# An antibody Fv against a MobA-like NTP transferase domain

A loop phenylalanine was the most distinctive residue of this site on a bacterial MobA-like NTP transferase domain-containing protein. It lay between two glycines, with a tryptophan just beyond and charged helices on either side. Every structure and binding outcome here was predicted from a model, not measured.

Target: MTNIPHVLLAAGNSTRMGQPKQLLRWSNKSLIQFQVETILPTTEKLYVILGAYAELIQPLLKNYEVELIQFDEWEKGMGNSLAYGIQQILYSNPTIEGILISLIDQPLVATSHYLNMRATFKKGNNQIIASESGFGWSGVPALFDSYYFDELQKLSGEGGAKLILKKNEADSILINAGNTLIDMDTPEVYRKLLKKFSPQS

Starting antibody: VH: QLQLQESGPGLVKPSETLTLTCTVSGGSDDDDDYLDVWIRQPPGKGLEWIGHIQEEGKKYYNPSLKSRVTVSVDTSKNQFSLKLNSVAATDTALYYCARLISNENGQQTTIWGQGTLVTVSS VL: QSALTQPASVSGSPGQSITISCTGTSSNIGSGNSVSWYQQHPGKAPELMIYKVSKRPSGVSDRFSGSKSGNTASLTISGLQAEDEADYYCSSIDSDIILVFGGGTKLTVL

Predicted complex (target, then binder):
Amino acid sequence: MTNIPHVLLAAGNSTRMGQPKQLLRWSNKSLIQFQVETILPTTEKLYVILGAYAELIQPLLKNYEVELIQFDEWEKGMGNSLAYGIQQILYSNPTIEGILISLIDQPLVATSHYLNMRATFKKGNNQIIASESGFGWSGVPALFDSYYFDELQKLSGEGGAKLILKKNEADSILINAGNTLIDMDTPEVYRKLLKKFSPQS
Amino acid sequence: QLQLQESGPGLVKPSETLTLTCTVSGGSDDDDDYLDVWIRQPPGKGLEWIGHIQEEGKKYYNPSLKSRVTVSVDTSKNQFSLKLNSVAATDTALYYCARLISNENGQQTTIWGQGTLVTVSS
Amino acid sequence: QSALTQPASVSGSPGQSITISCTGTSSNIGSGNSVSWYQQHPGKAPELMIYKVSKRPSGVSDRFSGSKSGNTASLTISGLQAEDEADYYCSSIDSDIILVFGGGTKLTVL
């Protein structure tokens, strides 16, 4: 039994994309559906934090075993959205041993990467398991031991979980993710990534 | 063998726009990941990062230059470019392009151009 | 005003070991494993000597080694040789994918 839910942050309004990033076509589905299908085999519980486009996204997720958390104040920033979601999750599930956090805008992160992160985690040791790029910088997706839950619940502004990662980097365990950490933030990046990885069948 | 070569003007007048192009030639491995980078070095001084482009097109800039700088890529010509607006004498430097490469095994290499001196003078 | 602080110069005699320091912050040197070291001989482009803190590219002598502790990275050159006389720059890529260089260190071989 694993008490380590996965939290997918999908609350933003996609300003630089110019359209709802969560709804973009990806591998014959919407991006949000593709991400959910990538994550579900790795976890017993998946939470999706919604905000700007919650009404458009909810119908697409009806048939998946996911829990939806809607945050109406998403304009306050990624940190506020994440803190709200973590507070709701912990209120309902006080025995959680860790939380794995990922972002909608990283479409290339594979099921195997999440499994590797979970395999590395040892509860109760104040661990952070973070993802490392091919050039050595690190960030999300990241798995946080329950030791960090108070900090996660207090996040605010635009920094998100990166603030906690920067503060604790020396003690973090890094799992190599290569070039899969690319943020898909603009139509130009979206079109390039589709072209590069495009046979979905 | 992968090679990078800078091209552009050697002399630019103050307040004008500097445009430099880096031409990438030779073979590349489709599985490699890379960053295309602009770096400058004022005479007798150290290296300063200007900006870079990831292979997939995402761009990053030195915060001190961000209001004046644009980087771009033309994949059909195997080129990437630097545009620096409103130049001043302090922009006089040797300008390098470089490609930082990471292969599937996480091994890195870096290929630099020869550098091109740009003087800002009236 | 380099984001990373290096000594302006260091010196050593042939056969000795020397160390060049590079001090930053928790957000650049203290973060991840992105520290690199470059060697630059006069009139030439820089050359990568160390990446990911301690790894060497193919063809770089094992006399060059790197490490970090906290917010300080170090390049160590053992068995110092005349051709090691050059300028050395550290660099880092932070979690916001911002690249920074140190101010450079002139190594003199006596």
């Amino acid at each position: 039994m694993t008490n380590i839910p996965h939290v997918l942050l999908a609350a933003g309004n996609s300003t630089r994309m110019g359209q709802p990033k969560q709804l973009l076509r990806w591998s014959n589905k919407s991006l949000i559906q593709f991400q959910v299908e990538t994550i579900l085999p790795t976890t017993e519980k998946l939470y999706v934090i919604l905000g700007a486009y919650a009404e458009l996204i909810q119908p697409l997720l009806k048939n998946y075993e996911v829990e939806l958390i809607q945050f109406d104040e998403w304009e306050k920033g990624m940190g506020n959205s994440l803190a709200y979601g973590i507070q709701q999750i912990l209120y309902s599930n006080p025995t959680i041993e860790g939380i794995l956090i990922s972002l909608i805008d990283q479409p290339l992160v594979a099921t195997s990467h999440y499994l590797n992160m979970r395999a590395t985690f040892k509860k109760g040791n104040n661990q952070i398991i973070a993802s490392e790029s091919g050039f050595g910088w690190s960030g999300v997706p990241a798995l946080f031991d329950s030791y960090y839950f108070d900090e996660l619940q207090k996040l605010s502004g635009e920094g998100g979980a990166k603030l906690i990662l920067k503060k604790n980097e020396a003690d973090s365990i890094l799992i190599n993710a290569g070039n899969t950490l690319i943020d898909m933030d603009t139509p130009e990046v979206y079109r390039k990534l589709l072209k590069k990885f495009s046979p979905q069948s | 063998q992968l090679q990078l070569q800078e091209s552009g003007p050697g002399l630019v007048k103050p307040s004008e726009t500097l445009t430099l192009t880096c031409t990438v030639s030779g073979g590349s491995d489709d599985d490699d990941d890379y960053l295309d980078v602009w770096i400058r070095q004022p005479p007798g001084k150290g290296l300063e990062w200007i900006g870079h482009i990831q292979e997939e097109g995402k761009k990053y800039y030195n915060p001190s230059l961000k209001s004046r700088v644009t980087v771009s890529v033309d994949t059909s010509k195997n080129q990437f470019s630097l545009k620096l607006n409103s130049v001043a004498a302090t922009d006089t430097a040797l300008y390098y392009c470089a490609r930082l490469i990471s292969n599937e095994n996480g091994q890195q290499t870096t290929i630099w151009g020869q550098g091109t001196l740009v003087t800002v003078s009236s | 005003q380099s984001a990373l602080t290096q000594p302006a110069s260091v010196s050593g005699s042939p056969g000795q070991s020397i160390t060049i320091s590079c001090t930053g912050t928790s957000s650049n040197i203290g973060s991840g494993n992105s520290v690199s070291w470059y060697q630059q001989h006069p009139g030439k482009a820089p050359e990568l000597m160390i990446y990911k803190v301690s790894k060497r590219p193919s063809g770089v002598s094992d006399r060059f080694s790197g490490s970090k502790s906290g917010n300080t990275a170090s390049l160590t050159i053992s068995g110092l040789q005349a051709e090691d006389e050059a300028d050395y720059y550290c660099s880092s890529i932070d979690s916001d994918i911002i690249l920074v260089f140190g101010g450079g260190t002139k190594l003199t071989v006596l």

Numbering ran sequentially along each chain, without an antibody scheme. At the start, heavy-chain Asp33, Leu35, Leu100, Ser102 and Gln108 surrounded that phenylalanine, target Phe135, while light-chain Ile93 and Ile97 rested against target Trp137. Each round was compared with the baseline, the best design up to that point.

## The Phe135 loop and the light-chain flank

Round 1 combined heavy-chain p.Ser102Met with light-chain p.Ser95Asp and was predicted to destabilize the complex severely. Heavy-chain Ser102 had touched target Phe135 and hydrogen-bonded to the Gly134 backbone, while light-chain Ser95 had grazed target Ser138, Lys162 and Lys166. The variant could not be placed reliably, so crowding by methionine, which also lacks the hydroxyl, was only a plausible explanation.

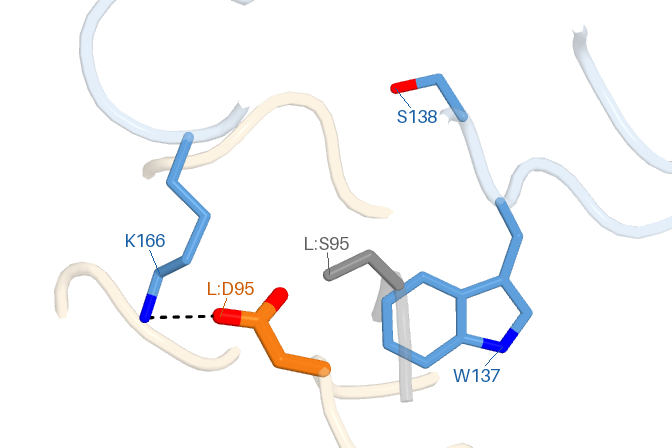
Light-chain p.Ser95Asp is shown near target Trp137, Ser138 and Lys166, with the old side chain gray, the new one orange and target residues blue. In every panel, a dashed line is a polar contact in that particular model; the description keeps to bonds found in a majority of the models.

In round 2, light-chain p.Ser34Asn and p.Asp96Glu weakened the modelled interaction. Asparagine lay against target Gly136 as serine had, but the longer glutamate moved its salt bridge from target Lys166 to Lys162. Conserving the charge had not conserved the partner, which may have been the cost.

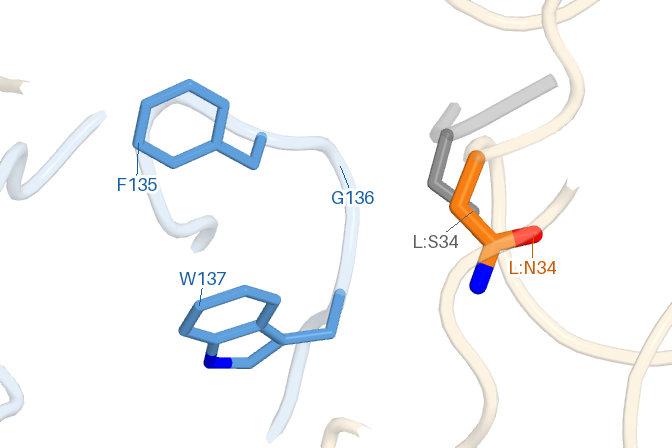
Light-chain p.Ser34Asn is shown beside target Phe135, Gly136 and Trp137.

With heavy-chain p.Leu35Trp and p.Ile101Val in round 3, the modelled interaction became much weaker. Both positions kept their contact with target Phe135, close for the first and marginal for the second. However, light-chain Asn33 lost its backbone hydrogen bond to target Gly136, and light-chain Ile93 shifted from target Trp137 to Phe135. The bulky indole probably changed how the loop was seated.

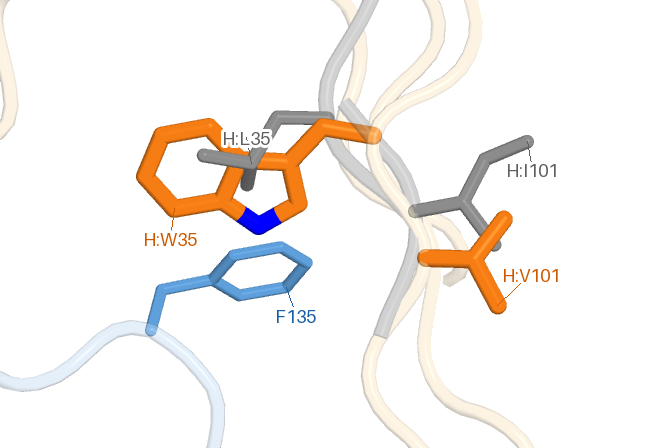
Heavy-chain p.Leu35Trp and p.Ile101Val are shown with target Phe135.

Round 4 paired light-chain p.Asn33Pro with p.Asp96Glu, and the predicted complex was less stable. Asparagine had hydrogen-bonded to target Glu132 and, backbone to backbone, to Gly136. Proline, which has no amide hydrogen to donate, instead leaned on target Leu174. The glutamate again switched to target Lys162, so the proline's share of the loss was uncertain.

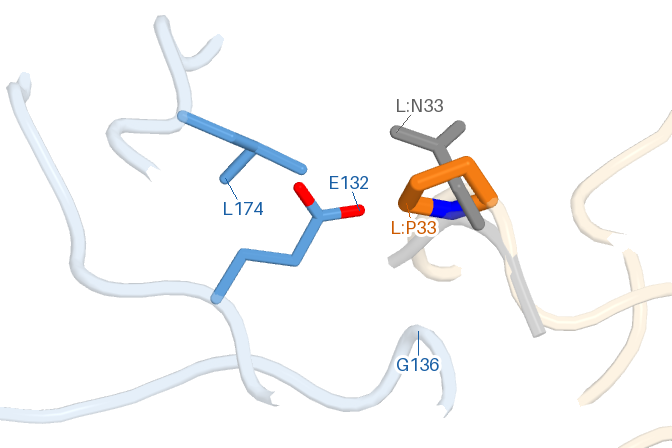
Light-chain p.Asn33Pro is shown with target Glu132, Gly136 and Leu174.

Heavy-chain p.Asp31Asn and light-chain p.Ser95Phe, in round 5, were predicted to stabilize the complex. Heavy-chain Asn31 made a backbone hydrogen bond with target Asn179, where aspartate had held no steady contact. Light-chain Phe95 spread across target Lys162, Leu165, Lys166 and Glu169, a surface that serine had hardly reached. Leucine and the aliphatic stems of charged residues can make a good bed for a ring. This pair replaced the starting design as the baseline.

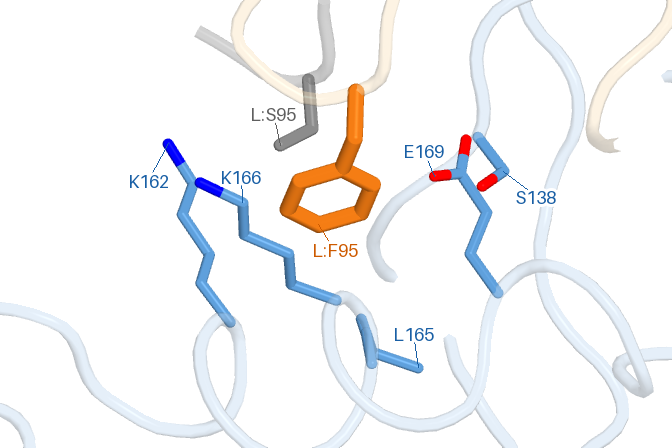
Light-chain p.Ser95Phe is shown against target Ser138, Lys162, Leu165, Lys166 and Glu169.

## The CDR-H2 edge and the Trp137 patch

Round 6 introduced heavy-chain p.Glu55Leu and p.Gly57Asp, and the modelled interaction grew stronger. Leucine gave up salt bridges to target Lys192 and Lys196 but lay against Ile182 and Lys192. Aspartate, replacing a glycine with no steady contact, paired with target Arg16 and touched Val189, although it sat near the like charge of Asp185. Heavy-chain Lys58 also regained a salt bridge to target Asp185. Nonpolar burial and new charge pairs apparently outweighed the losses, and both substitutions were carried forward.

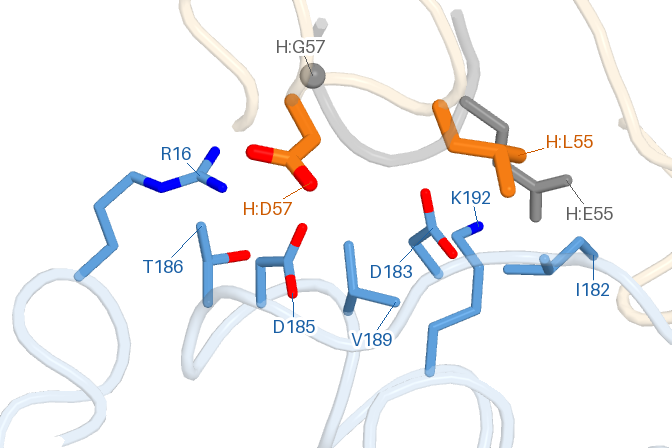
Heavy-chain p.Glu55Leu and p.Gly57Asp are shown among target residues including Arg16, Ile182, Asp185, Val189 and Lys192.

In round 7, heavy-chain p.Ile101Asp and light-chain p.Ile93Leu brought a large predicted destabilization. The heavy-chain isoleucine had only brushed target Phe135, whereas the light-chain one had rested on target Trp137. No dependable structure emerged to explain the result, although a carboxylate in a nonpolar position could have disturbed CDR-H3.

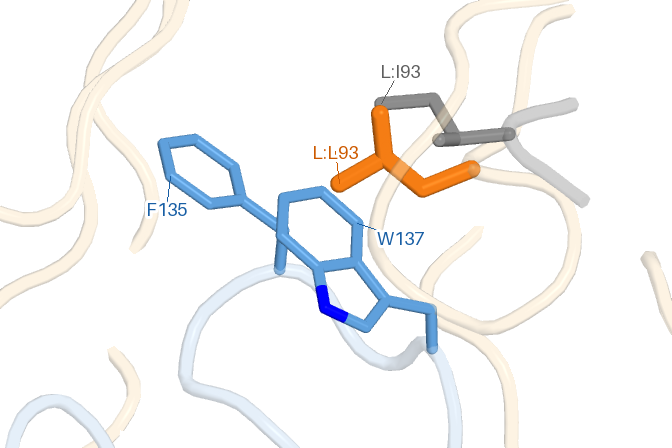
Light-chain p.Ile93Leu is shown near target Phe135 and Trp137, with the variant laid onto the earlier design's pose.

Heavy-chain p.Asp57Ser with light-chain p.Asn33Gln made the modelled interaction weaker in round 8. Serine still touched target Val189 but could not form the Arg16 salt bridge. Glutamine stayed against target Gly136, yet the hydrogen bonds to that residue and to Glu132 were gone, perhaps because of its extra methylene. Either loss could have mattered.

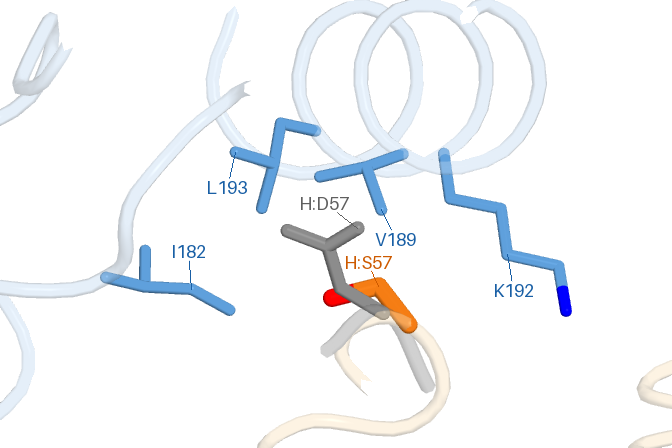
Heavy-chain p.Asp57Ser is shown with target Ile182, Val189, Lys192 and Leu193, with the old binder laid onto the new pose.

Round 9, light-chain p.Phe95Leu and p.Ile97Val, weakened the modelled interaction greatly. Leucine kept most of the ring's partners but missed target Lys162, and valine still met target Trp137. Farther off, heavy-chain Leu35 lost target Trp137 and heavy-chain Asp57 lost target Arg16. The local changes seemed too modest for so large an effect, suggesting that the smaller side chains let the whole Fv shift.

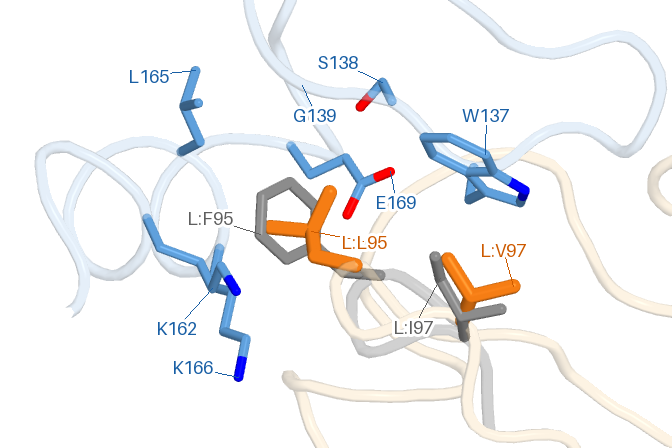
Light-chain p.Phe95Leu and p.Ile97Val are shown with target residues including Trp137, Lys162, Leu165, Lys166 and Glu169.

Heavy-chain p.Asp57His and light-chain p.Asp94Val followed in round 10 and left the predicted complex far less stable. Histidine touched target Ile182 in place of Arg16 and Val189, while valine lost a faint contact with target Trp137. As with serine, relief from the repulsion by target Asp185 came at the price of the salt bridge. The round 6 design remained the baseline.

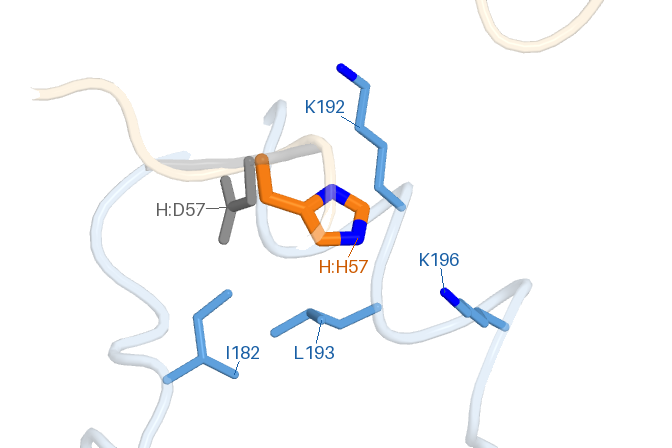
Heavy-chain p.Asp57His is shown with target Ile182, Lys192, Leu193 and Lys196, with the old binder laid onto the new pose.

## The rim around Glu169, Asn179 and Lys192

In round 11, heavy-chain p.Gly106Asn and light-chain p.Ser27His strengthened the modelled interaction. Asparagine added only glancing contacts with target Gly134, Asn176 and Gly178. Histidine hydrogen-bonded to target Glu169, which the shorter serine had scarcely reached. Meanwhile, light-chain Ser31 moved its hydrogen bond from target Glu169 to the Ala170 backbone, and light-chain Ser34 lost its bonds to the target loop. The longer reach of histidine may have helped, and both substitutions entered the baseline.

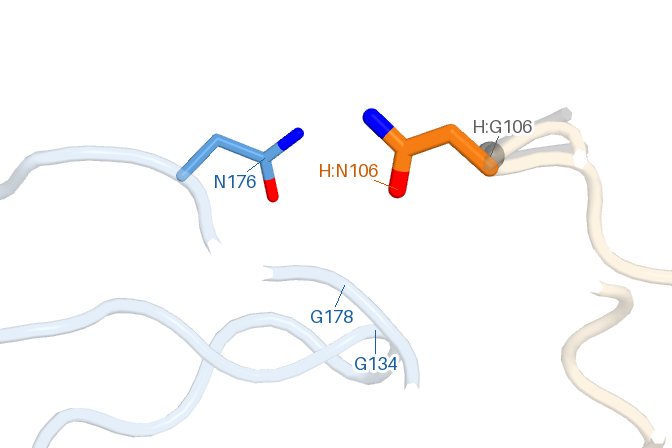
Heavy-chain p.Gly106Asn is shown near target Gly134, Asn176 and Gly178.

Round 12 tested heavy-chain p.Asp32Trp and p.Leu55Ile, which left predicted stability about the same. Where aspartate had made little contact, tryptophan covered target Leu108, Asn179, Ile182, Leu193, Lys196 and Phe197. Isoleucine added target Val189 to leucine's partners. However, heavy-chain Asn31 and Ser102 lost their hydrogen bonds to target Asn179, possibly cancelling the extra burial. The pair was not kept.

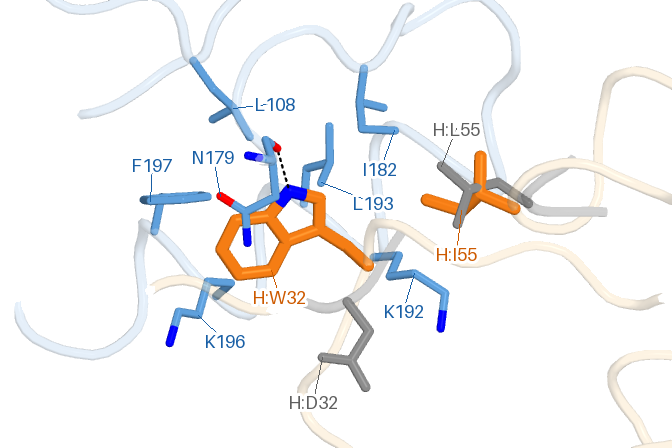
Heavy-chain p.Asp32Trp and p.Leu55Ile are shown with target residues including Leu108, Asn179, Ile182, Leu193 and Phe197.

After light-chain p.Gly32Gln and p.Asn33Thr in round 13, the modelled interaction was essentially unchanged. Glutamine hydrogen-bonded to target Ser138, where glycine had only skimmed Gly136 and Leu174, but light-chain Phe95 lost its contact with that serine. Threonine preserved the bonds to target Glu132 and Gly136, which may explain why this variant was tolerated when those with proline or glutamine there were not. The baseline stayed as it was.

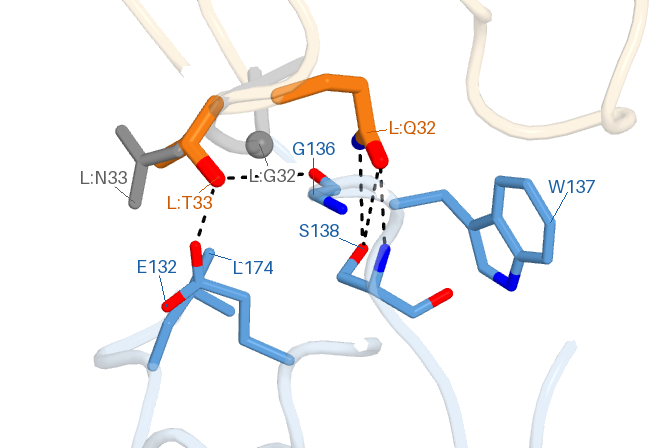
Light-chain p.Asn33Thr and p.Gly32Gln are shown with target Glu132, Gly136, Trp137, Ser138 and Leu174.

Heavy-chain p.Tyr34Gly and p.Asp57Lys, in round 14, were predicted to destabilize the complex greatly. Tyrosine had lightly touched target Phe135 and Lys192, and aspartate had paired with target Arg16. The variant's placement was too uncertain to read new contacts. Lysine might have repelled the arginine, and glycine might have loosened CDR-H1.

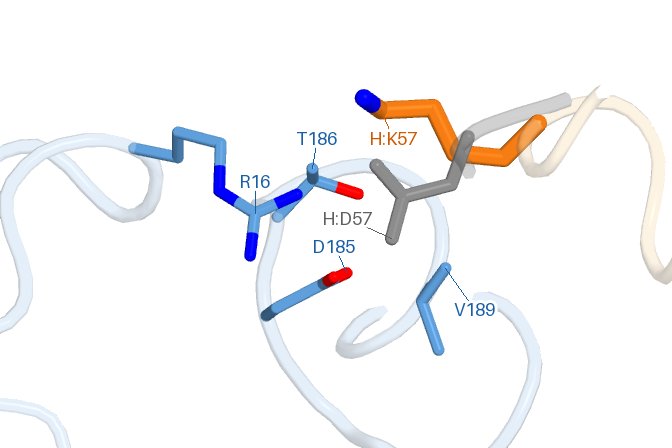
Heavy-chain p.Asp57Lys is shown with target Arg16, Asp185, Thr186 and Val189.

Round 15 combined heavy-chain p.Tyr34Leu with light-chain p.Ile97Ser and gave a much weaker modelled interaction. Leucine still grazed target Phe135 but no longer Lys192, and neighbouring CDR-H1 hydrogen bonds rearranged. Serine hardly reached target Trp137, which also lost heavy-chain Leu35. Uncovering the tryptophan was a likely cost, though the tyrosine may also have supported its own loop.

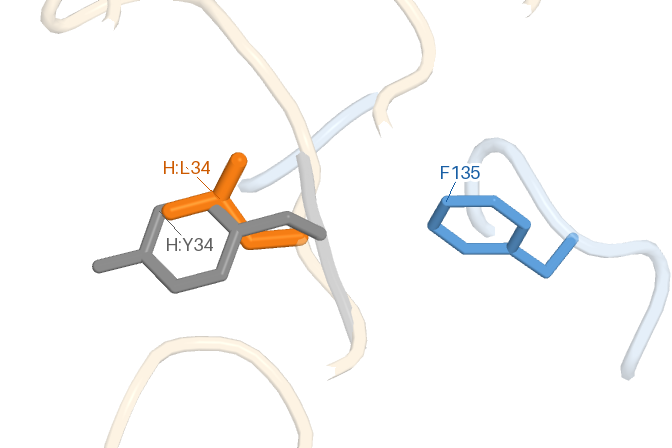
Heavy-chain p.Tyr34Leu is shown beside target Phe135, with the old binder laid onto the new pose.

## The whole interface

The best design came from round 11, and its modelled interaction was far stronger than that of the start. It carried heavy-chain p.Asp31Asn, p.Glu55Leu, p.Gly57Asp and p.Gly106Asn, with light-chain p.Ser27His and p.Ser95Phe. Its interface was predicted with confidence, but the substitutions had arrived in pairs, so none could be credited alone.

Final antibody: VH: QLQLQESGPGLVKPSETLTLTCTVSGGSDDNDDYLDVWIRQPPGKGLEWIGHIQLEDKKYYNPSLKSRVTVSVDTSKNQFSLKLNSVAATDTALYYCARLISNENNQQTTIWGQGTLVTVSS VL: QSALTQPASVSGSPGQSITISCTGTSHNIGSGNSVSWYQQHPGKAPELMIYKVSKRPSGVSDRFSGSKSGNTASLTISGLQAEDEADYYCSSIDFDIILVFGGGTKLTVL

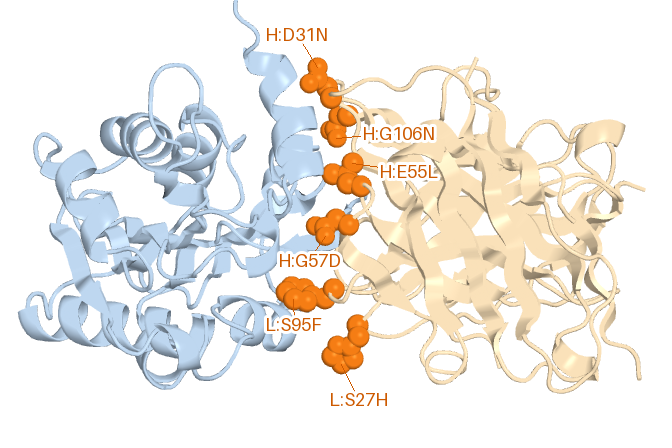
The final complex is shown with the target pale blue, the binder pale orange and the side chains that differ from the start as orange spheres.

At the centre, the predictions favored a close fit around target Phe135 and Trp137, with aliphatic side chains at heavy-chain 35 and light-chain 93 and 97, and a small polar residue at heavy-chain 102. They also favored asparagine or threonine at light-chain 33, bonded to target Glu132 and Gly136.

On the flanks, they preferred phenylalanine at light-chain 95 over target Leu165, aspartate at light-chain 96 facing target Lys166, and a hydrogen-bonding side chain at light-chain 27 that reached target Glu169. The heavy chain did best with an aliphatic residue at 55 against target Ile182, aspartate at 57 facing target Arg16, and its hydrogen bonds to target Asn179 intact. The predictions argued against adding bulk beside the phenylalanine, trimming the cover over the tryptophan and neighbouring helix, or removing the acid opposite the arginine.